# A Nanobody Against an HTH cro/C1-Type Domain: Design Review

The target is an HTH cro/C1-type domain-containing protein, a small, largely helical protein from a family best known for binding DNA. The binder is a nanobody. Every structure, contact and outcome described here is computed, and none has been measured in a laboratory.

Target sequence: MKNRIKEFRKKFAISQDYLAKKCDVSRQTINAIENDRYDPELKLAFKISKVFKKKVDDIFEYKAL

Starting nanobody: QVQLQESGGGLVQAGGSLRLSCAASGTISSFFAMGWYRQAPGKEREFVATIYSGGGTNYADSVKGRFTISRDNAKNTVYLQMNSLKPEDTAVYYCAVDSDDGPYYDDDTAYWGQGTQVTVSS

In silico complex, binder last:
Amino acid sequence: MKNRIKEFRKKFAISQDYLAKKCDVSRQTINAIENDRYDPELKLAFKISKVFKKKVDDIFEYKAL
Amino acid sequence: QVQLQESGGGLVQAGGSLRLSCAASGTISSFFAMGWYRQAPGKEREFVATIYSGGGTNYADSVKGRFTISRDNAKNTVYLQMNSLKPEDTAVYYCAVDSDDGPYYDDDTAYWGQGTQVTVSS
Repeated sequence: MKNRIKEFRKKFAISQDYLAKKCDVSRQTINAIENDRYDPELKLAFKISKVFKKKVDDIFEYKAL
Repeated sequence: QVQLQESGGGLVQAGGSLRLSCAASGTISSFFAMGWYRQAPGKEREFVATIYSGGGTNYADSVKGRFTISRDNAKNTVYLQMNSLKPEDTAVYYCAVDSDDGPYYDDDTAYWGQGTQVTVSS
């Protein structure tokens, strides 16, 4: 799933480790999602969005068939 | 337990400036983010600005270029410099602190101040 996590992390000076702590997941999970190798569950997508004070749609893109 | 005290609100003419302050005290050892929200009568509370522990800042689109958030770590205090104020900026402004103590839960874990009224007259 295409996302802007790396863009916002760098903009706000937030590490992957810190984002992982706030989302209650491993740093590896954040890294995998950020690099489009793993799709987050809906609840996790909202937690990530809450850290950046953005809507889910501002960060994640999913195109339905 | 964290206590937050906002100050600096008041009545100002459109185009004017105000500086809000929020001092944090209590038993919190560090902050992940400190920031401001506002609520106008009959509206939902909305995000205004946040400064993260790493120094990065985040602003709502409606205030970008007009508001500046900053902090004084020695005083555990966050400031909101509000310039070019408009009547639509009229609201109660709330300080919020998100502690470094753990992950978000379903409930809001931020500490909130009591709010300070900002009124911008035309």

Residues are numbered sequentially along each chain, not by an antibody scheme.

The site on the target combines two kinds of surface. One is an apolar and aromatic patch, with Phe12, Ile14, Tyr18, Val51 and Phe52. The other is a spread of positive charge from lysines, including Lys22, Lys43, Lys50 and Lys53. In the starting model, the binder's Phe32 and Tyr52 cover much of the patch. Its third loop, CDR3, works along the lysines, with Asp98 pairing with Lys22 and Asp106 with Lys43. The binder's own Lys64 sits near target Lys11 and Lys54, an unfavorable meeting of like charges.

Each mutant below is compared with the baseline, the best design at that point. Most carry two swaps, so an outcome belongs to the pair unless another mutant separates them.

## Gly54Ala and Pro103Asp

This mutant swaps Gly54 for alanine in CDR2 and Pro103 for aspartate in CDR3. It scores level with the baseline, which stays in place. Ala54 keeps the slight contact with target Ala13 that glycine had. Pro103 rests against Lys22 and Asp24, whereas Asp103 has no lasting contact, and Tyr104 loses a backbone-to-backbone hydrogen bond with Lys22. Since the score holds, those contacts are probably not essential.

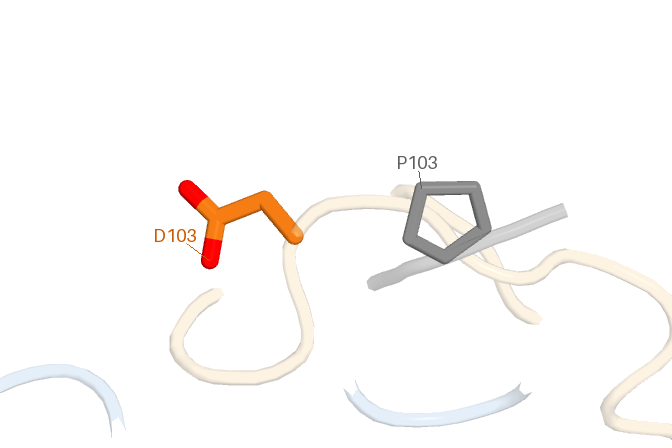
Close-up of Pro103Asp, old side chain gray and new one orange; no target residue, which would be blue, is near enough to be drawn. These views use one predicted model apiece and draw its polar contacts as dashes; a bond that most other predictions lack is treated as absent in the text.

## Ser53Ile and Asp98Gly

Here Ser53 in CDR2 becomes isoleucine and Asp98 in CDR3 becomes glycine. The result is a predicted loss, and neither swap is kept. In the baseline, Ser53 only grazes Tyr18, while Asp98 forms a salt bridge with Lys22. The mutant has no dependable modelled pose, so its new contacts cannot be read. Glycine has no charged side chain to answer the lysine, which may contribute, though Ile53 could also be responsible.

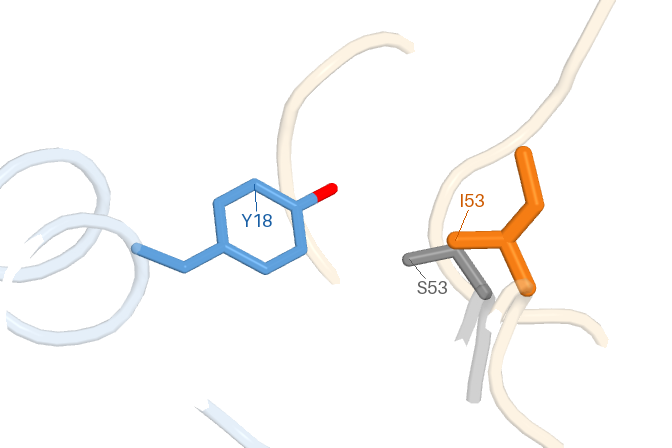
Close-up of Ser53Ile, laid onto the earlier design's pose, with target Tyr18.

## Tyr52Val and Asn58Met

Two CDR2 residues change: Tyr52 to valine and Asn58 to methionine. The mutant scores below the baseline and is dropped. Tyr52 lies against Phe12 and Ile14, and its side chain hydrogen-bonds to the backbone of Val51. Asn58 touches Phe12 and makes a similar bond to the backbone of Phe52. The model gives no reliable replacement contacts. Neither new side chain can form a comparable hydrogen bond, a plausible reason for the loss.

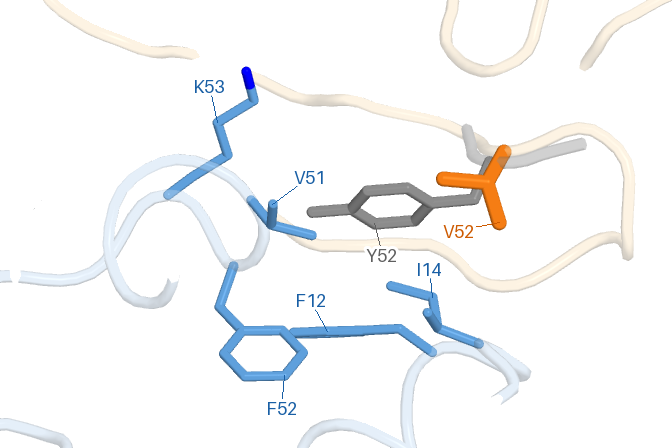
Close-up of Tyr52Val, laid onto the earlier design's pose, with target Phe12, Ile14, Val51, Phe52 and Lys53.

## Phe32Met and Asp106Glu

Phe32 in CDR1 becomes methionine, and Asp106 in CDR3 becomes glutamate. Together they bring a predicted loss, so the baseline is unchanged. Phe32 sits against Tyr18, Lys22 and Val51, while Asp106 pairs with Lys43. How the mutant would sit is uncertain. Methionine is apolar but lacks phenylalanine's aromatic ring, which may matter beside Tyr18. Glutamate keeps the negative charge but is longer, and its share of the loss is unknown.

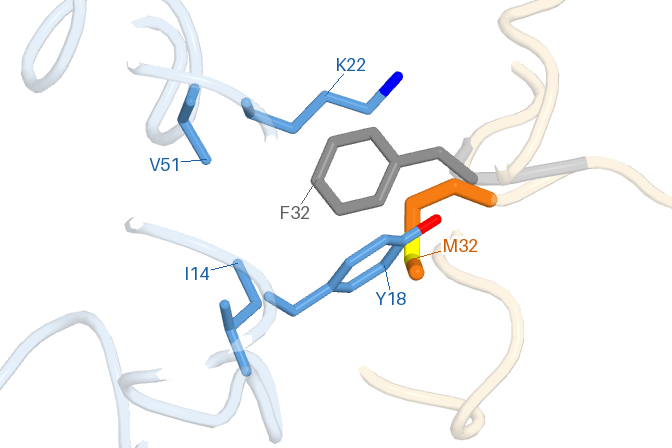
Close-up of Phe32Met, laid onto the earlier design's pose, with target Ile14, Tyr18, Lys22 and Val51.

## Tyr104Glu and Asp106Trp

Both swaps fall in CDR3, with Tyr104 becoming glutamate and Asp106 tryptophan. This mutant, too, scores below the baseline and is set aside. Tyr104 spans Lys22, Lys50 and Val51, and shares a backbone-to-backbone hydrogen bond with Lys22. Asp106 again supplies the salt bridge to Lys43. No trustworthy pose shows what replaces them. Tryptophan is uncharged and cannot form that salt bridge, a possible part of the cost.

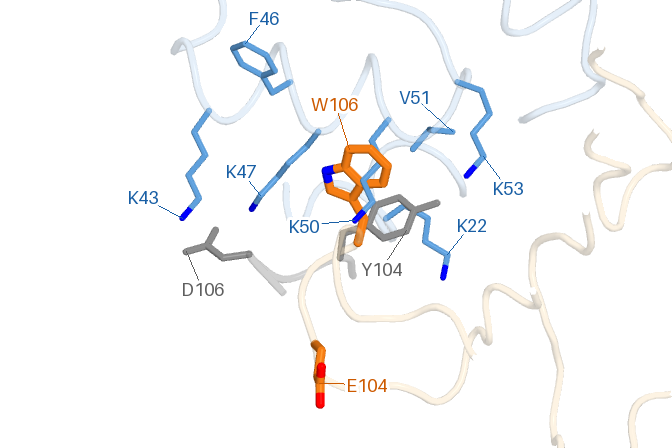
Close-up of Tyr104Glu and Asp106Trp, laid onto the earlier design's pose, with target residues including Lys22, Lys43, Lys50 and Val51.

## Tyr52Leu and Pro103Asp

Tyr52 becomes leucine, while Pro103 again becomes aspartate. The prediction is a loss, and the baseline stands. Tyr52 loses its established place against Phe12 and Ile14 and its bond to Val51's backbone, with no confident new arrangement to examine. Asp103 was tolerated beside Ala54, so suspicion falls on Leu52, which has neither an aromatic ring nor a hydroxyl group. That remains an inference, because Leu52 was not tested alone.

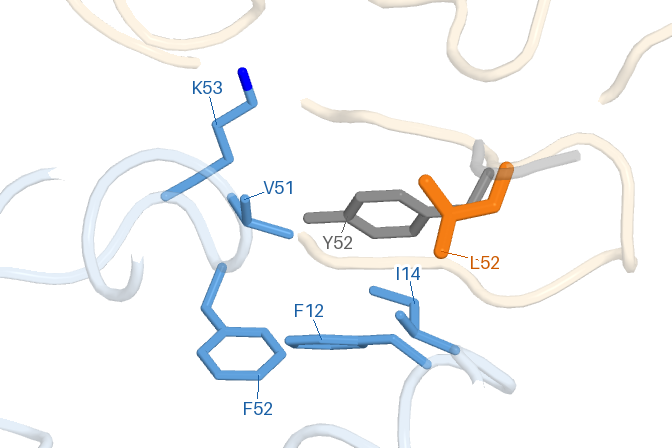
Close-up of Tyr52Leu, laid onto the earlier design's pose, with target Phe12, Ile14, Val51, Phe52 and Lys53.

## Phe32Tyr and Thr57Phe

Phe32 becomes tyrosine and, in CDR2, Thr57 becomes phenylalanine. The pair scores below the baseline and is not carried forward. Phe32 is in close contact with Tyr18, Lys22 and Val51; Thr57 makes only a marginal contact with Phe12. The mutant's pose is too uncertain to interpret. Tyrosine keeps the aromatic ring but adds a polar hydroxyl, which may suit this partly apolar pocket less well. The larger Phe57 could equally be at fault.

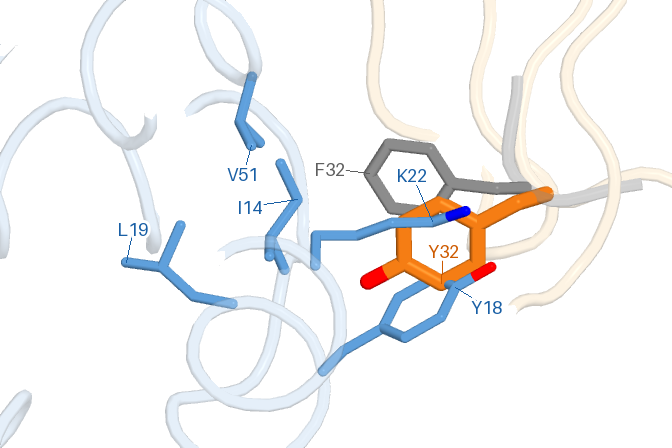
Close-up of Phe32Tyr, laid onto the earlier design's pose, with target Ile14, Tyr18, Leu19, Lys22 and Val51.

## Thr57Ile and Gly102Tyr

Thr57 becomes isoleucine and Gly102, in CDR3, becomes tyrosine. This is a predicted gain, and both swaps enter the baseline. The direct contacts hardly explain it: Ile57 still meets Phe12 only lightly, and residue 102 still uses its backbone to hydrogen-bond to Lys22. Elsewhere, binder Lys64 is no longer close to target Lys54. Less repulsion between like charges may help, but the contacts do not settle the matter.

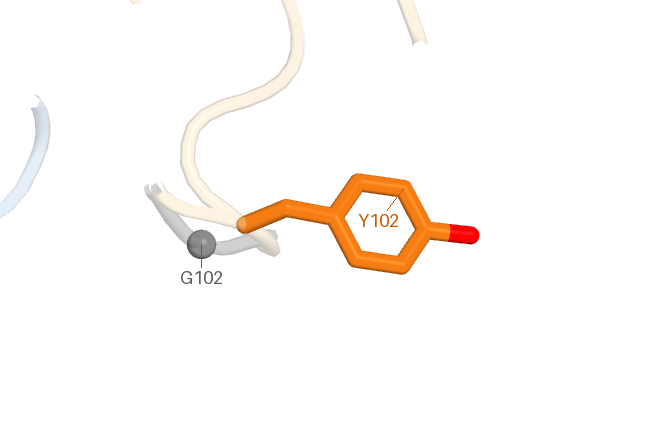
Close-up of Gly102Tyr; no target residue is near enough to be drawn.

## Gly54Ala and Tyr102Asp

On the new baseline, Gly54 becomes alanine and Tyr102 becomes aspartate. The predicted loss is large, and the baseline holds. Gly54 has only a faint contact with Ala13, and Tyr102 contributes a backbone hydrogen bond to Lys22. The mutant's placement is unresolved. Ala54 did no visible harm in the earlier background, which points toward Asp102, yet a negative charge near lysines might have been expected to help. The contacts leave this result unexplained.

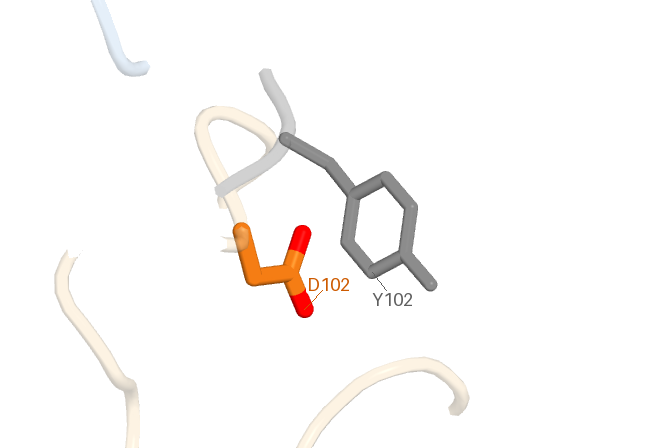
Close-up of Tyr102Asp; no target residue is near enough to be drawn.

## Tyr52Met and Asn58Tyr

Tyr52 becomes methionine and Asn58 becomes tyrosine. The mutant scores far below the baseline and is rejected. At stake are Tyr52's contacts with Phe12 and Ile14, Asn58's contact with Phe12, and the side-chain hydrogen bonds to the backbones of Val51 and Phe52. None can be confirmed in the mutant. Met52 lacks both the ring and the hydroxyl of tyrosine, a likely handicap, although the bulkier Tyr58 may share the blame.

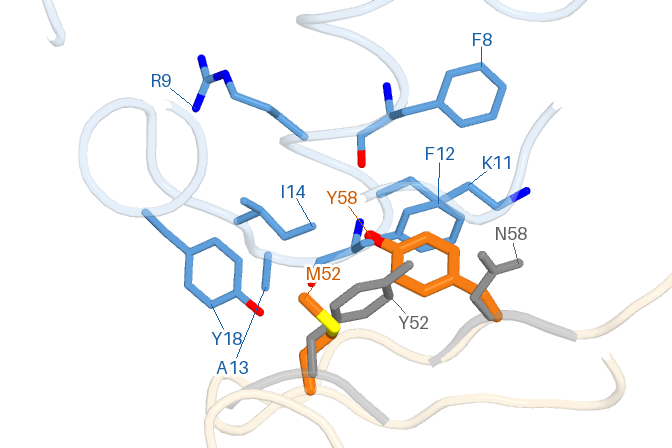
Close-up of Tyr52Met and Asn58Tyr, laid onto the earlier design's pose, with target residues including Phe12, Ile14 and Tyr18.

## Asp98Glu and Thr109Tyr

Both swaps are in CDR3: Asp98 becomes glutamate and Thr109 becomes tyrosine. The pair gives a predicted gain and becomes the baseline. Asp98 paired with Lys22, while Glu98 forms its salt bridge with Lys53. Thr109 had no lasting contact, whereas Tyr109 settles against Lys50. The extra contact from the larger side chain may help, but the two effects cannot be separated.

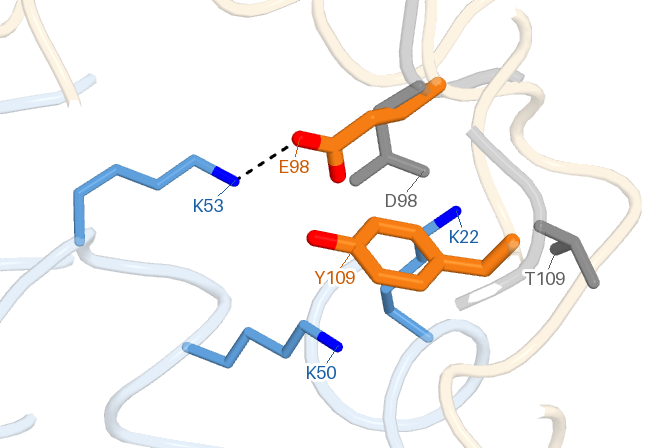
Close-up of Asp98Glu and Thr109Tyr, with target Lys22, Lys50 and Lys53.

## Tyr102Gly and Tyr105His

Tyr102 returns to glycine, and its neighbor Tyr105 becomes histidine. There is no real change in score, so the baseline remains. Gly102 keeps the backbone hydrogen bond to Lys22. The light touch at position 105 moves from Asp24 to Lys50. Asp106 regains a salt bridge with Lys43, while Tyr104 loses a hydrogen bond to Lys53. This exchange may explain the balance.

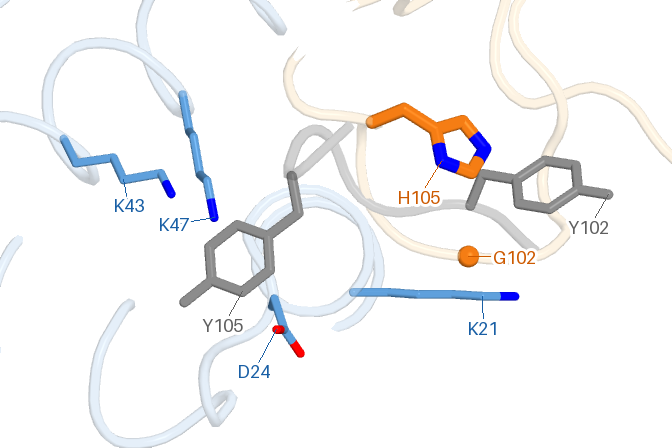
Close-up of Tyr102Gly and Tyr105His, with target Lys21, Asp24, Lys43 and Lys47.

## Gly56Ile and Tyr109Glu

Gly56 in CDR2 becomes isoleucine and Tyr109 becomes glutamate. A large predicted loss follows, and neither is adopted. Gly56 shares a backbone-to-backbone hydrogen bond with Phe12, and Tyr109 rests on Lys50. With no dependable pose, the fate of both contacts is unknown. Isoleucine adds bulk where glycine has no side chain, which may disturb the fit. Glu109 has a charge opposite to lysine's, but that does not rescue the pair.

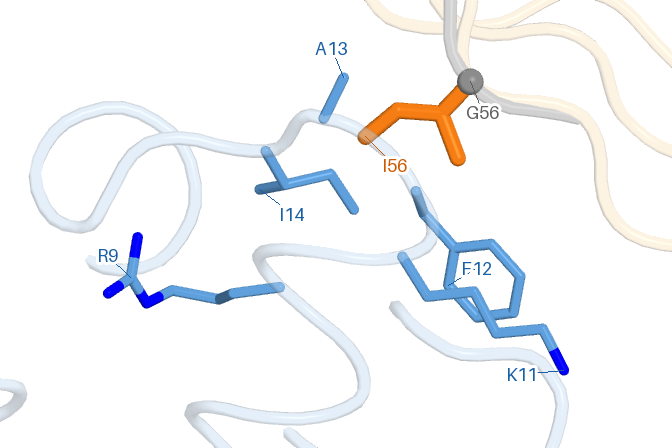
Close-up of Gly56Ile, laid onto the earlier design's pose, with target Arg9, Lys11, Phe12, Ala13 and Ile14.

## Ile57Leu and Tyr105Ile

Ile57 becomes leucine and Tyr105 becomes isoleucine. The score is essentially level, and the baseline is retained. Leu57 makes the same marginal contact with Phe12. Ile105 still brushes Asp24 and now also reaches Lys47 lightly. Similar size and apolar character at position 57, with only weak contacts at 105, fit the flat result.

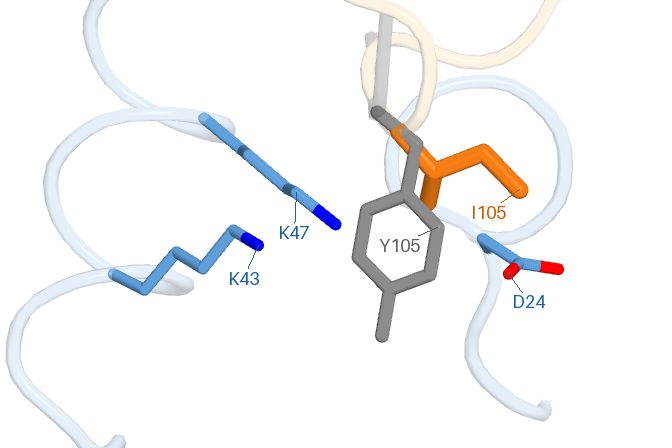
Close-up of Tyr105Ile, with target Asp24, Lys43 and Lys47.

## Tyr52Arg and Ser53Gln

Tyr52 becomes arginine and Ser53 becomes glutamine. The mutant falls far below the baseline and is discarded. Tyr52 holds Phe12 and Ile14 and bonds to Val51's backbone, while Ser53 has a minor contact with Tyr18. The mutant's own contacts cannot be trusted. Arginine brings a positive charge and no aromatic ring to an apolar patch bordered by lysines, a probable mismatch, although Gln53 is not cleared.

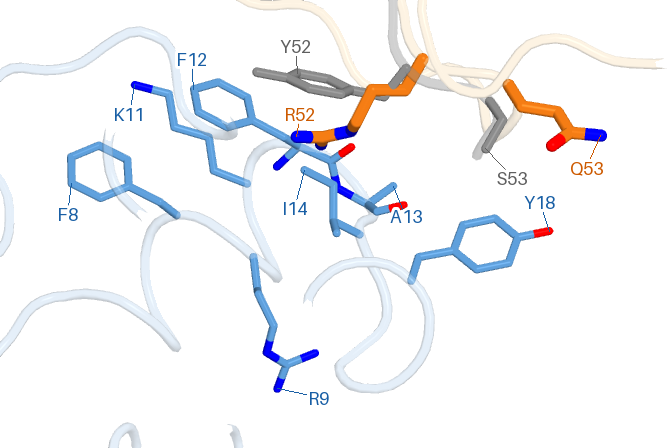
Close-up of Tyr52Arg and Ser53Gln, laid onto the earlier design's pose, with target residues including Phe12, Ile14 and Tyr18.

## Gly54Ile and Asp100Trp

Gly54 becomes isoleucine and, in CDR3, Asp100 becomes tryptophan. The mutant scores above the baseline and replaces it. Ile54 now lies against Ile14 and Tyr18, where glycine only skimmed Ala13. Asp100 offered a backbone hydrogen bond to Lys21; Trp100 instead covers Tyr18, Lys21 and Lys22. Phe32 and Ser53 gain backbone hydrogen bonds to Tyr18, and Tyr52 also reaches that residue. Some contacts disappear, including Phe32 with Ile14 and Pro103 with Asp24. The larger apolar and aromatic surface around Tyr18 may outweigh them.

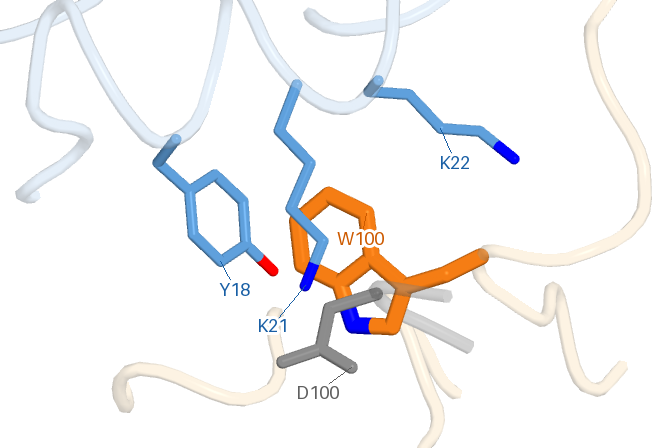
Close-up of Asp100Trp, with target Tyr18, Lys21 and Lys22.

## Glu98Ser and Ser99Phe

Glu98 becomes serine and Ser99 becomes phenylalanine. The predicted loss is large, leaving the baseline as it was. Glu98 pairs with Lys53, and the backbone of Ser99 hydrogen-bonds to Lys22. No firm pose reveals the mutant's contacts. Serine is uncharged and cannot replace the salt bridge, which may explain part of the drop; the much larger Phe99 may add to it.

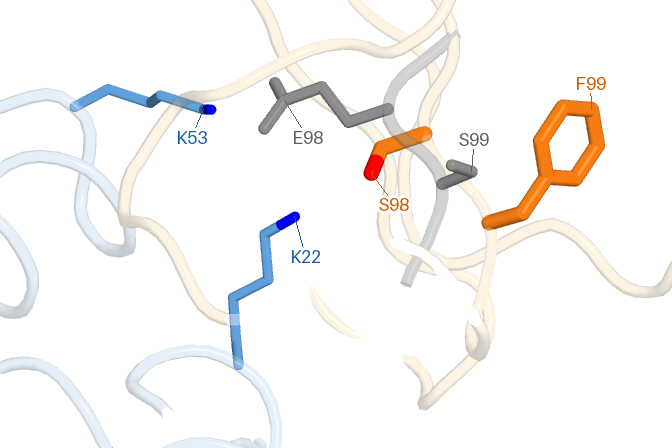
Close-up of Glu98Ser and Ser99Phe, laid onto the earlier design's pose, with target Lys22 and Lys53.

## Thr50Val and Tyr52Arg

Thr50 in CDR2 becomes valine, and Tyr52 again becomes arginine. The mutant scores far below the baseline, which is kept. Thr50 rests against Lys53. Tyr52 contacts Phe12, Ile14 and Tyr18 and bonds to the backbone of Val51. The modelled placement is again unreliable. Arg52 has now featured in two large losses with different partners, consistent with a poor match at this apolar patch, but Val50's effect remains unknown.

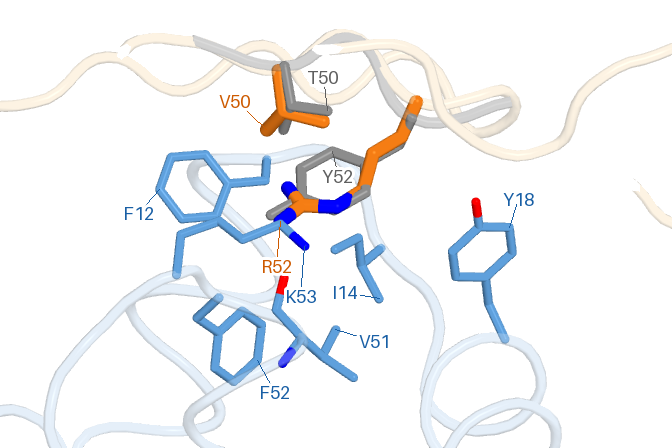
Close-up of Thr50Val and Tyr52Arg, laid onto the earlier design's pose, with target residues including Phe12, Tyr18, Val51 and Lys53.

## The best design

The best design is the mutant that introduced Ile54 and Trp100. It also carries Ile57, Glu98, Tyr102 and Tyr109 from earlier gains. It scores far above the starting nanobody, though its predicted interface is only moderately confident.

Best design: QVQLQESGGGLVQAGGSLRLSCAASGTISSFFAMGWYRQAPGKEREFVATIYSIGGINYADSVKGRFTISRDNAKNTVYLQMNSLKPEDTAVYYCAVESWDYPYYDDDYAYWGQGTQVTVSS

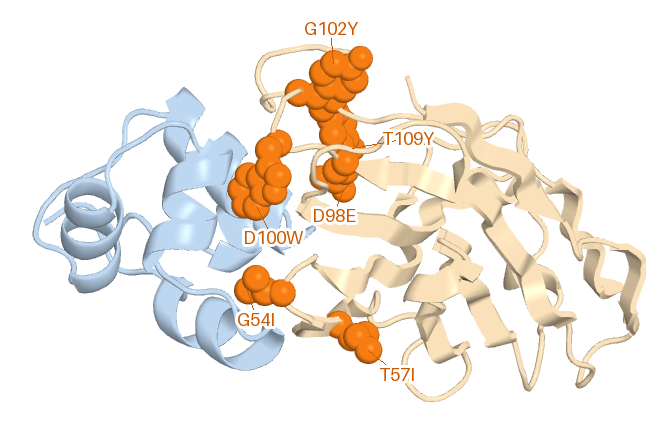
The whole complex, target pale blue and binder pale orange, with side chains that differ from the start as orange spheres.

## What this target wants from a binder

The predictions favor an aromatic and apolar core against Phe12, Ile14, Tyr18 and Val51. Tyr52 is its most consistent feature: valine, leucine, methionine and arginine all appear in losing pairs. Keep the tyrosine, which offers both a ring and a hydroxyl. Phe32 also looks worth keeping, since methionine and tyrosine each accompany a loss. Ile54 and Trp100 extend this core around Tyr18, but they arrived together, so their separate value is unknown.

Among the lysines, placement seems to matter more than negative charge alone. An acidic residue at 98 suits the models, with aspartate reaching Lys22 and glutamate Lys53; glycine and serine there both occur in losing pairs. Yet Asp102, Glu104 and Glu109 also belong to losing pairs, so scattering acids across the loop is not supported. Tyrosine at 104 and 109 makes useful-looking contacts with the lysines. Asp106 is best left alone, though its salt bridge to Lys43 is not always present.

Asn58, Gly56, Ser99 and Thr50 also merit caution, as their replacements appear only in losing pairs. There is more freedom at 105, where histidine and isoleucine are tolerated, and at 57, where isoleucine and leucine score alike. Position 102 accepts glycine or tyrosine. Because most swaps were paired, testing them singly, especially Ile54 and Trp100, would teach the most next.